Swaps in an antibody Fv against a putative zinc-binding protein

The target was a putative zinc-binding protein from an Omnitrophica bacterium: MPIGNGETLIFTCAGASHVGQAANQAGVQLMHQQDGSLFCLAALTAEIPEKTARTRAAGVLVAIDGCEDHCCRRALERAGFVPSVHVVATDIGILKKPDKPHMGEDVHRIVQKVQAGLHALVR

The starting Fv, numbered sequentially along each chain (residues without a VH or VL label are the target's): VH: QVHLQQSGAELLRPGTSVKMSCKASGYTFTLEVGGWTKQRPGHGLEWIGDILFNSGNTNYNEKFKGKATLTADKSSSTAYMQFSSLTSEDSAIYYCARMYLDPKTGESATYWGQGTSVTVSS VL: DIILTQDELSNPVTSGESVSISCRSSKSLVNSNGKTKLNWFLQRPGQSPQLLIYLASKRQSGVSDRFSGSGSGTDFTLEISRVKAEDVGVYYCQQTLEVPLTFGGGTKLEIK

Predicted structure:
């Protein structure tokens, strides 16, 4: 029975690389589009009780990683959480070191992939 | 219990447009998708497309791209489908279905509306 | 597009007997998380479809335990035990793995 209080929480890799920044900006855009709330990964690794409890109460967890290191996913798993949707920017062809910054288009592609994952969860 | 109420039957002329609605009553959910399906007599079920309620993100069956437009109004819990350039082949019963994810169990649930009959005649 | 094929039942079914309805997919319906994305619906005469089974084998809340689903990959079966008059209608399988979502052609259940 649905209870009406589960959240979709979005966690991102916020590394300095192009793909790390694109992952973070995609999380911000998803929040603005009301696909979920961007949440602090560092709070989980620092073991902040209130943030950990809110993450445990969430209905859907989204992890957005920039590259194959999967830092966001690994951090979530070490904190005891399995993401419901996991998107990796390099898996969808976004370059770590592009010759020119194409941030807007790369962010859009990540956003679309997350949205497809959310559709697939319900289906 | 979730109840889906679809708008009433439509009798329309070729070349016009129609906008159908599907209102849900009951609980609100973390993640909700609204889908639309066409059924003509003697034909099976044909998926038209669906929409993520929160963001308005849509997916369409290619056959209905440009023909169907899906929208959602979160505040009224209502999904809409607009059909354009109607022909006699659009005469059918159109069902909405709402798909939900239960955040506690991770299980999904699907509910169907009663259908909207559309008849297109010259 | 993923094609789902359902066979017709040869004869009307005797009330109280069990029946099996098949659905075959043109490709595997197992997603990357190991979940099998197949649903079963019943459409009784004059009614809208009703979800019976999701994820190939899980019954939706409120559905009689006389209905069970099985199979994986490309071959699926819906079993109906102790068939009753209320089970008359058309049974559809549906895949939800890929857009466009697709349905089988339906299998009509009749009781003699």
């Amino acid at each position: 029975m649905p209870i009406g209080n589960g959240e979709t929480l979005i966690f991102t890799c916020a590394g300095a690389s192009h793909v790390g920044q694109a992952a973070n900006q995609a999380g911000v855009q998803l929040m603005h589009q009301q696909d979920g709330s961007l949440f602090c990964l560092a709070a989980l690794t620092a073991e902040i009780p209130e943030k950990t409890a809110r993450t445990r109460a969430a209905g859907v967890l989204v992890a957005i990683d920039g590259c194959e290191d999967h830092c966001c996913r690994r951090a979530l798993e070490r904190a005891g959480f399995v993401p419901s949707v996991h998107v990796v920017a390099t898996d969808i062809g976004i370059l770590k070191k592009p010759d020119k910054p194409h941030m807007g288009e790369d962010v859009h592609r990540i956003v679309q992939k997350v949205q497809a994952g959310l559709h697939a969860l319900v289906r | 219990q979730v109840h889906l109420q679809q708008s009433g039957a439509e009798l329309l002329r070729p070349g016009t447009s129609v906008k159908m609605s599907c209102k849900a009553s009951g609980y609100t959910f973390t993640l909700e998708v609204g889908g639309w399906t066409k059924q003509r007599p003697g034909h099976g079920l044909e998926w038209i497309g669906d929409i993520l309620f929160n963001s308005g993100n849509t997916n369409y069956n290619e056959k209905f791209k440009g023909k169907a437009t899906l929208t959602a109004d979160k505040s009224s819990s209502t999904a809409y489908m607009q059909f354009s350039s109607l022909t006699s082949e659009d005469s059918a019963i159109y069902y909405c279905a709402r798909m939900y994810l239960d955040p506690k169990t991770g299980e999904s649930a699907t509910y169907w509306g009663q259908g909207t009959s559309v008849t297109v005649s010259s | 597009d993923i094609i789902l094929t359902q066979d017709e039942l040869s004869n009307p079914v005797t009330s109280g007997e069990s029946v099996s309805i098949s659905c075959r997919s043109s490709k595997s319906l197992v997603n990357s998380n190991g979940k099998t994305k197949l649903n079963w619906f019943l459409q009784r005469p004059g009614q809208s479809p009703q979800l019976l089974i999701y994820l190939a084998s899980k019954r939706q809340s409120g559905v009689s335990d006389r209905f069970s689903g099985s199979g994986s990959g490309t071959d699926f079966t819906l079993e109906i035990s102790r068939v009753k008059a209320e089970d008359v209608g058309v049974y559809y399988c549906q895949q939800t793995l890929e857009v466009p979502l697709t349905f089988g052609g339906g299998t009509k259940l009749e009781i003699k």

All structures and changes in binding described here were predicted, not measured.

Round 1. The swaps were VH D50N/N54T/S55G/K104F. In the starting design, the first reference, VH D50 formed a salt bridge with R123 and hydrogen-bonded to H119, VH N54 grazed Q33 and Q34, VH S55 hydrogen-bonded to D35, and VH K104 lay against I3. Introducing these swaps lowered the predicted affinity. The Fv docked differently, and of the new residues only VH G55 kept even a faint contact, with Q25. Losing the polar anchors probably contributed.

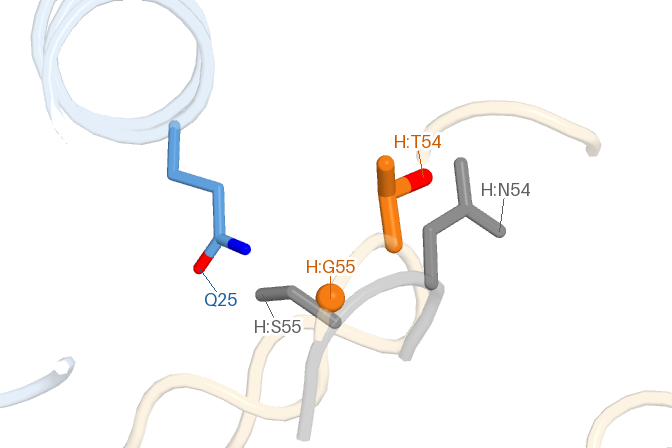
VH S55G/N54T near Q25, with the reference overlaid on the variant's pose, old side chains gray, new ones orange and target residues blue. The close-ups each come from a single predicted structure, whose polar contacts are dashed; the text goes by what most predictions agree on, which may be fewer bonds.

Round 2. VH L31F/L52N/S55Y came with VL L101V. VH L31 had packed against L118 and V122, VH L52 against L118 and H119, and VL L101 against R123, while VH S55 bonded to D35. When evaluated, the set badly hurt predicted binding. No reliable complex emerged, perhaps because the aliphatic fit around L118 was disturbed.

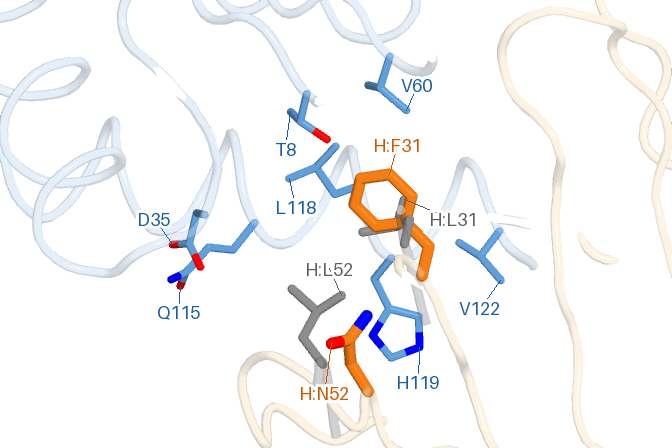
VH L31F/L52N, with L118, H119 and V122.

Round 3. VH T30N/N57L/D102F was combined with VL T96K. VH T30 had hydrogen-bonded to the G6 backbone, VH N57 to Q115 and H119, and VL T96 to the R123 backbone; VH D102 had no stable partner. The swaps rendered the Fv a weaker predicted binder. VH N30 kept its bond, but VH L57 and VL K96 offered only packing, and VH S55 and VL K37 lost their bonds too. The thinner polar network was the likely cost.

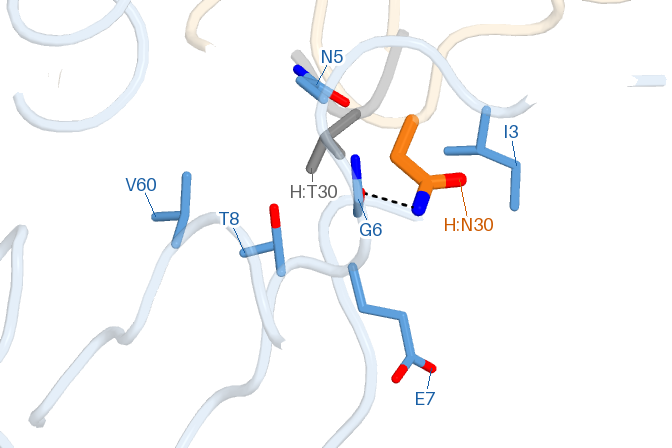
VH T30N, with N5, G6 and E7.

Round 4. VH N54Y and VL T96E replaced a residue that skimmed Q33 and Q34 and one that held R123. Introducing the pair sharply lowered the computed affinity. The Fv could not be placed with confidence. Tyrosine may have crowded its site, or glutamate may have been a poor partner for the R123 backbone.

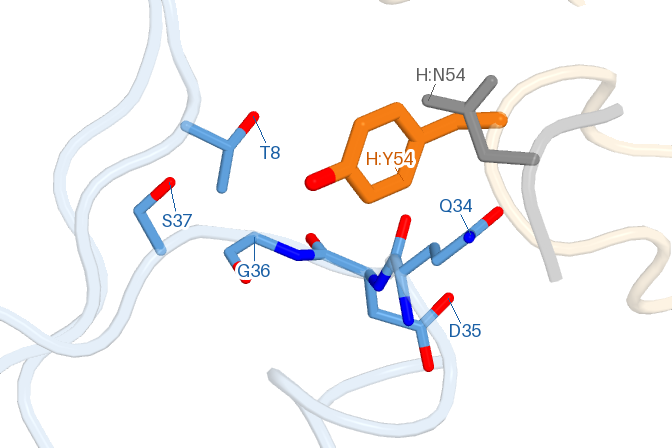
VH N54Y, with T8, Q34 and D35.

Round 5. VH N57H/L101Y/P103K came with VL L101W. VH N57 had bonded to Q115 and H119, VH L101 had brushed V60, L121 and V122, VH P103 had rested on G6, and VL L101 on R123. On evaluation, the set greatly helped predicted binding and became the reference. VH K103, in CDR-H3, hydrogen-bonded to the R56 and A58 backbones and paired its own backbone with G59. VH Y101 packed against V60 and L121, VH H57 still bonded to Q115 and H119, and VL W101 lay against R123. Closer engagement of CDR-H3 plausibly helped, though this round could not apportion the credit.

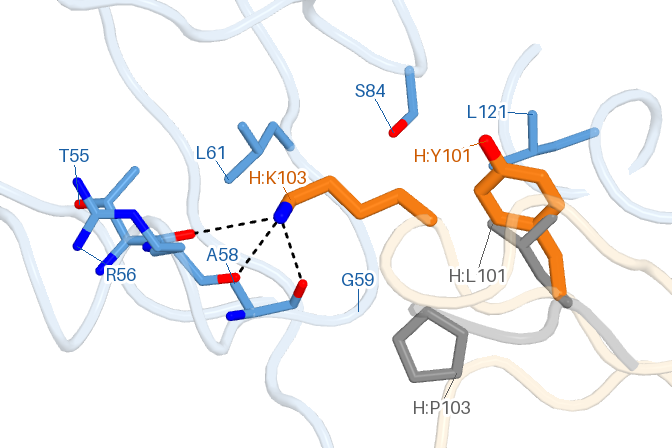
VH P103K/L101Y, with R56, A58, G59 and L121, the earlier Fv overlaid on the variant's pose.

Round 6. The swaps were VH L52K/T58Q/Y100I/K104G. VH L52 had covered L118 and H119, VH T58 had grazed H119, VH Y100 had packed against I3, and VH K104 against A57. These changes left the Fv far less potent in predicted binding, with no dependable docking. As in round 2, a polar replacement for VH L52 was one suspect among several.

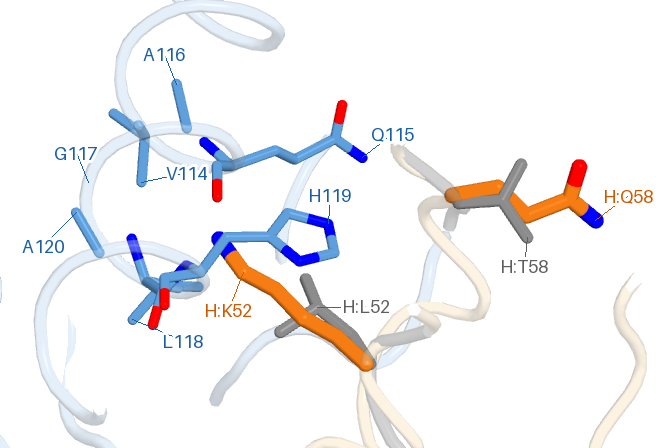
VH L52K/T58Q, with Q115, L118 and H119, the variant overlaid on the earlier pose.

Round 7. VH S55G/M99L altered the serine bonded to D35 and a methionine lying against V122 and R123. Introducing the pair reduced the expected affinity. VH G55 only brushed D35 and its surroundings, and VL W101's partner R123 was no longer reached by VH L99, which kept V122. The bonds from VH H57 to Q115 and VH K103 to G59 also went. Either swap could have loosened the fit.

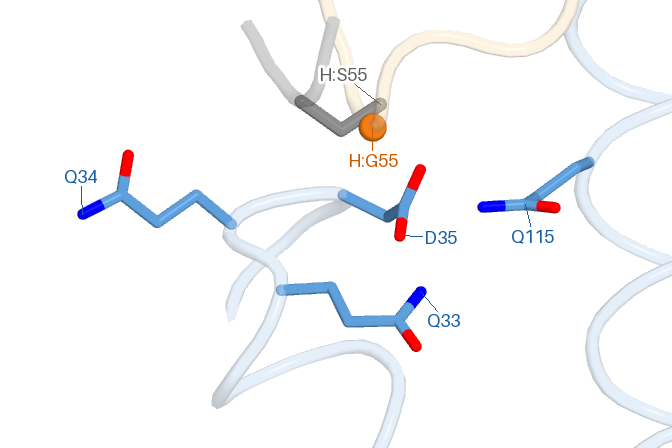
VH S55G, with Q33, Q34, D35 and Q115.

Round 8. VH D50A/Y101S changed the salt-bridge partner of R123 and the ring against V60 and L121. Binding was computed for the pair, which hurt it severely. No trustworthy complex formed, presumably because the small side chains could supply neither the charge nor the packing surface.

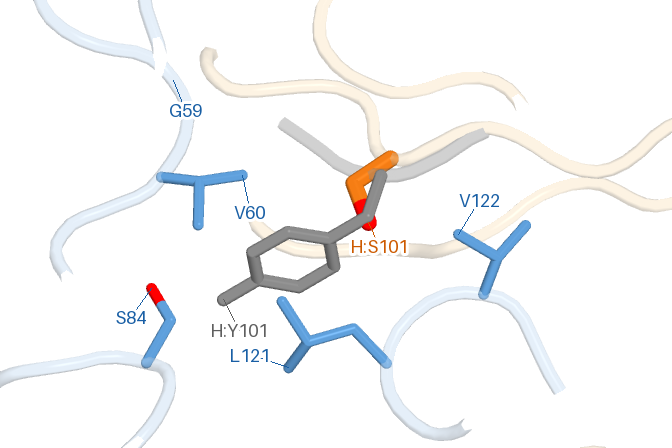
VH Y101S, with V60, L121 and V122.

Round 9. VH F29G replaced a CDR-H1 phenylalanine that only grazed G4 and N5. The swap made the Fv a stronger predicted binder and joined the reference. The glycine had no persistent contact, so the contacts did not explain the gain. Removing the ring may have let the loop settle more comfortably.

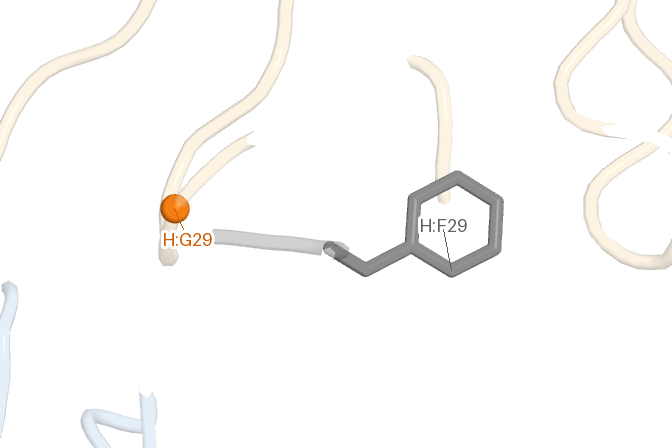
VH F29G, with the earlier Fv overlaid on the variant's pose.

Round 10. The swaps were VH T30N/D50Y/N59Q/Y101M. VH T30 had packed against G6 and G59, VH D50 had paired with R123, VH N59 had leaned on H119, and VH Y101 on V60 and L121. Introducing them cut the predicted affinity steeply, leaving no credible docking. As in round 8, the acid and the aromatic ring went together, which suggested that at least one mattered.

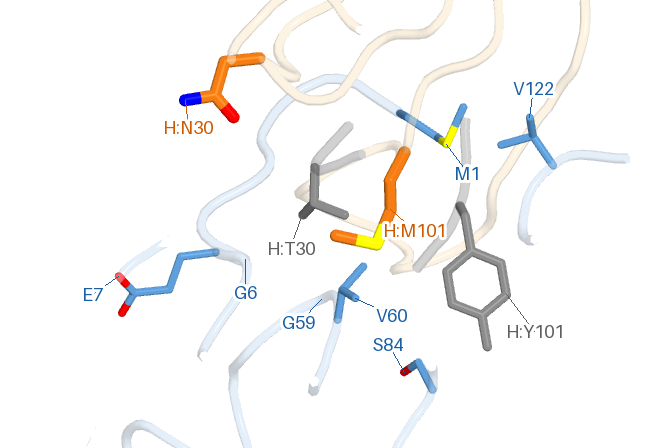
VH T30N/Y101M, with G6, G59 and V60, the variant overlaid on the earlier pose.

Round 11. Next came VH T30D/L31R/N54P/Y100L. VH T30 had sat against G6 and G59, and VH L31 against L121 and V122; VH N54 and VH Y100 had lightly touched Q34 and V122, respectively. When evaluated, the set greatly hurt modelled binding. There was no reliable structure to inspect, but an arginine facing that hydrophobic patch was a plausible liability.

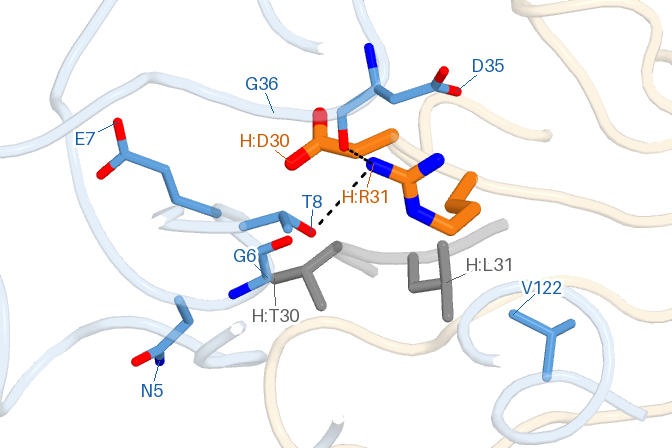
VH L31R/T30D, with G6, E7 and V122.

Round 12. VL W101L returned the CDR-L3 tryptophan lying against R123 to its original leucine. This rendered the Fv less potent in predicted binding. Leucine still met R123, but packing was lost between VH T30 and G59, VH L31 and L121, and VH M99 and V122, and new hydrogen bonds to H119 and V122 did not compensate. The broad indole probably suited arginine better and helped seat the whole Fv.

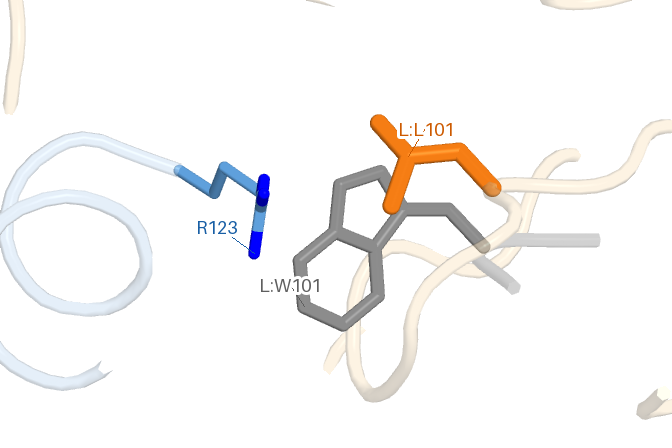
VL W101L beside R123.

Round 13. VH S55A changed only the CDR-H2 serine that hydrogen-bonded to D35. Introducing it lowered the predicted affinity a great deal. Alanine still touched D35 but had no hydroxyl to offer the carboxylate, and the same VH packing slipped as in round 12. That hydrogen bond therefore appeared important, consistent with every earlier set that replaced this serine.

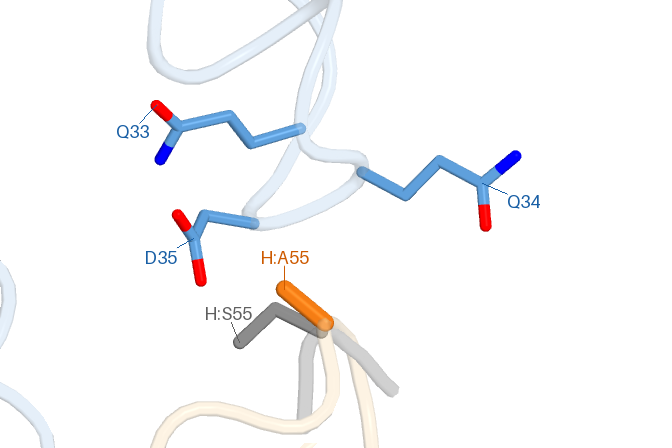
VH S55A, with Q33, Q34 and D35.

Round 14. VH S55Y/N59Y replaced the same serine and the asparagine resting on H119. Binding was modelled for the pair, which hurt it badly. VH Y55 hydrogen-bonded to T8 and packed against Q34 and D35, while VH Y59 bonded to the Q115 backbone and stayed on H119. However, the D35 bond was gone and VH L52 no longer covered L118 and H119. The rings seemed to gain contacts at the expense of more valuable ones.

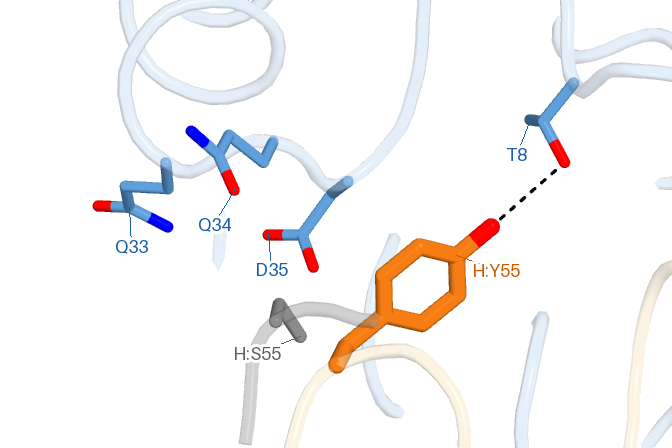
VH S55Y, with T8, Q34 and D35.

Round 15. VH K103R/K104R exchanged neighbouring CDR-H3 lysines. The first had bonded to the backbone of T55, R56, A58 and G59, and the second to that of A57. The swaps made the Fv a more potent predicted binder and were kept. VH R103 preserved those bonds and added packing against V60. VH R104 held A57 while also bonding to the G4 backbone and lying against I3 and A58. Arginine's longer reach and extra hydrogen-bond donors probably helped, though neither swap was tested alone.

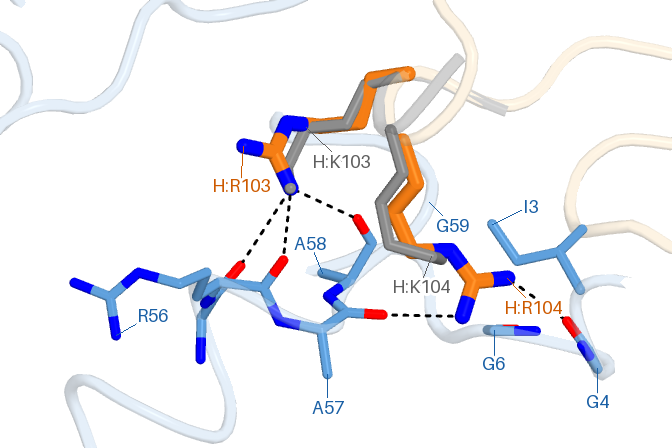
VH K103R/K104R, with I3, G4 and T55 through G59.

The best design carried VH F29G/N57H/L101Y/P103R/K104R and VL L101W, and was predicted to bind far better than the start: VH: QVHLQQSGAELLRPGTSVKMSCKASGYTGTLEVGGWTKQRPGHGLEWIGDILFNSGHTNYNEKFKGKATLTADKSSSTAYMQFSSLTSEDSAIYYCARMYYDRRTGESATYWGQGTSVTVSS VL: DIILTQDELSNPVTSGESVSISCRSSKSLVNSNGKTKLNWFLQRPGQSPQLLIYLASKRQSGVSDRFSGSGSGTDFTLEISRVKAEDVGVYYCQQTLEVPWTFGGGTKLEIK

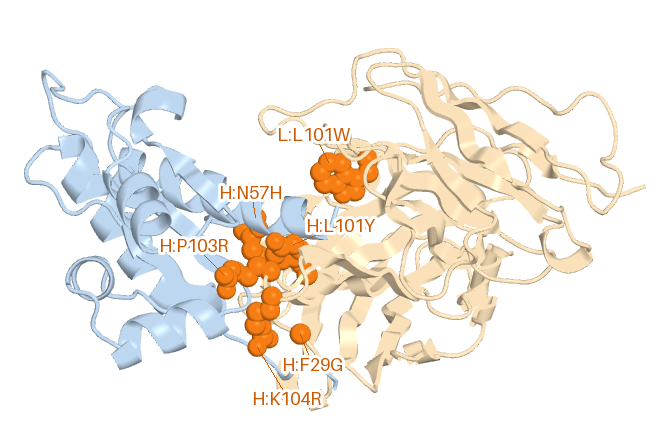
The final complex, with the target pale blue, the Fv pale orange and side chains that differ from the start as orange spheres.

Overall, the predictions favored a binder that gripped both the target's C-terminal region and its backbone from T55 to G59. Around R123, they favored an acid at VH 50, tryptophan at VL 101 and a small hydroxyl side chain at VL 96. The hydrophobic surface of V60, L118, L121 and V122 was best served by leucines at VH 31 and 52, methionine at VH 99 and tyrosine at VH 101. Polar contacts came from serine at VH 55 for D35, histidine at VH 57 for Q115 and H119, and arginines at VH 103 and 104 for the target backbone.

Only the preferences for VH G29, VH S55 and VL W101 rested on single swaps; the rest were inferred from combinations. The predictions argued against removing the VH 50 charge, putting polar or charged residues on the hydrophobic surface, and trading the VH 55 serine for anything smaller or bulkier, even when new contacts appeared in return.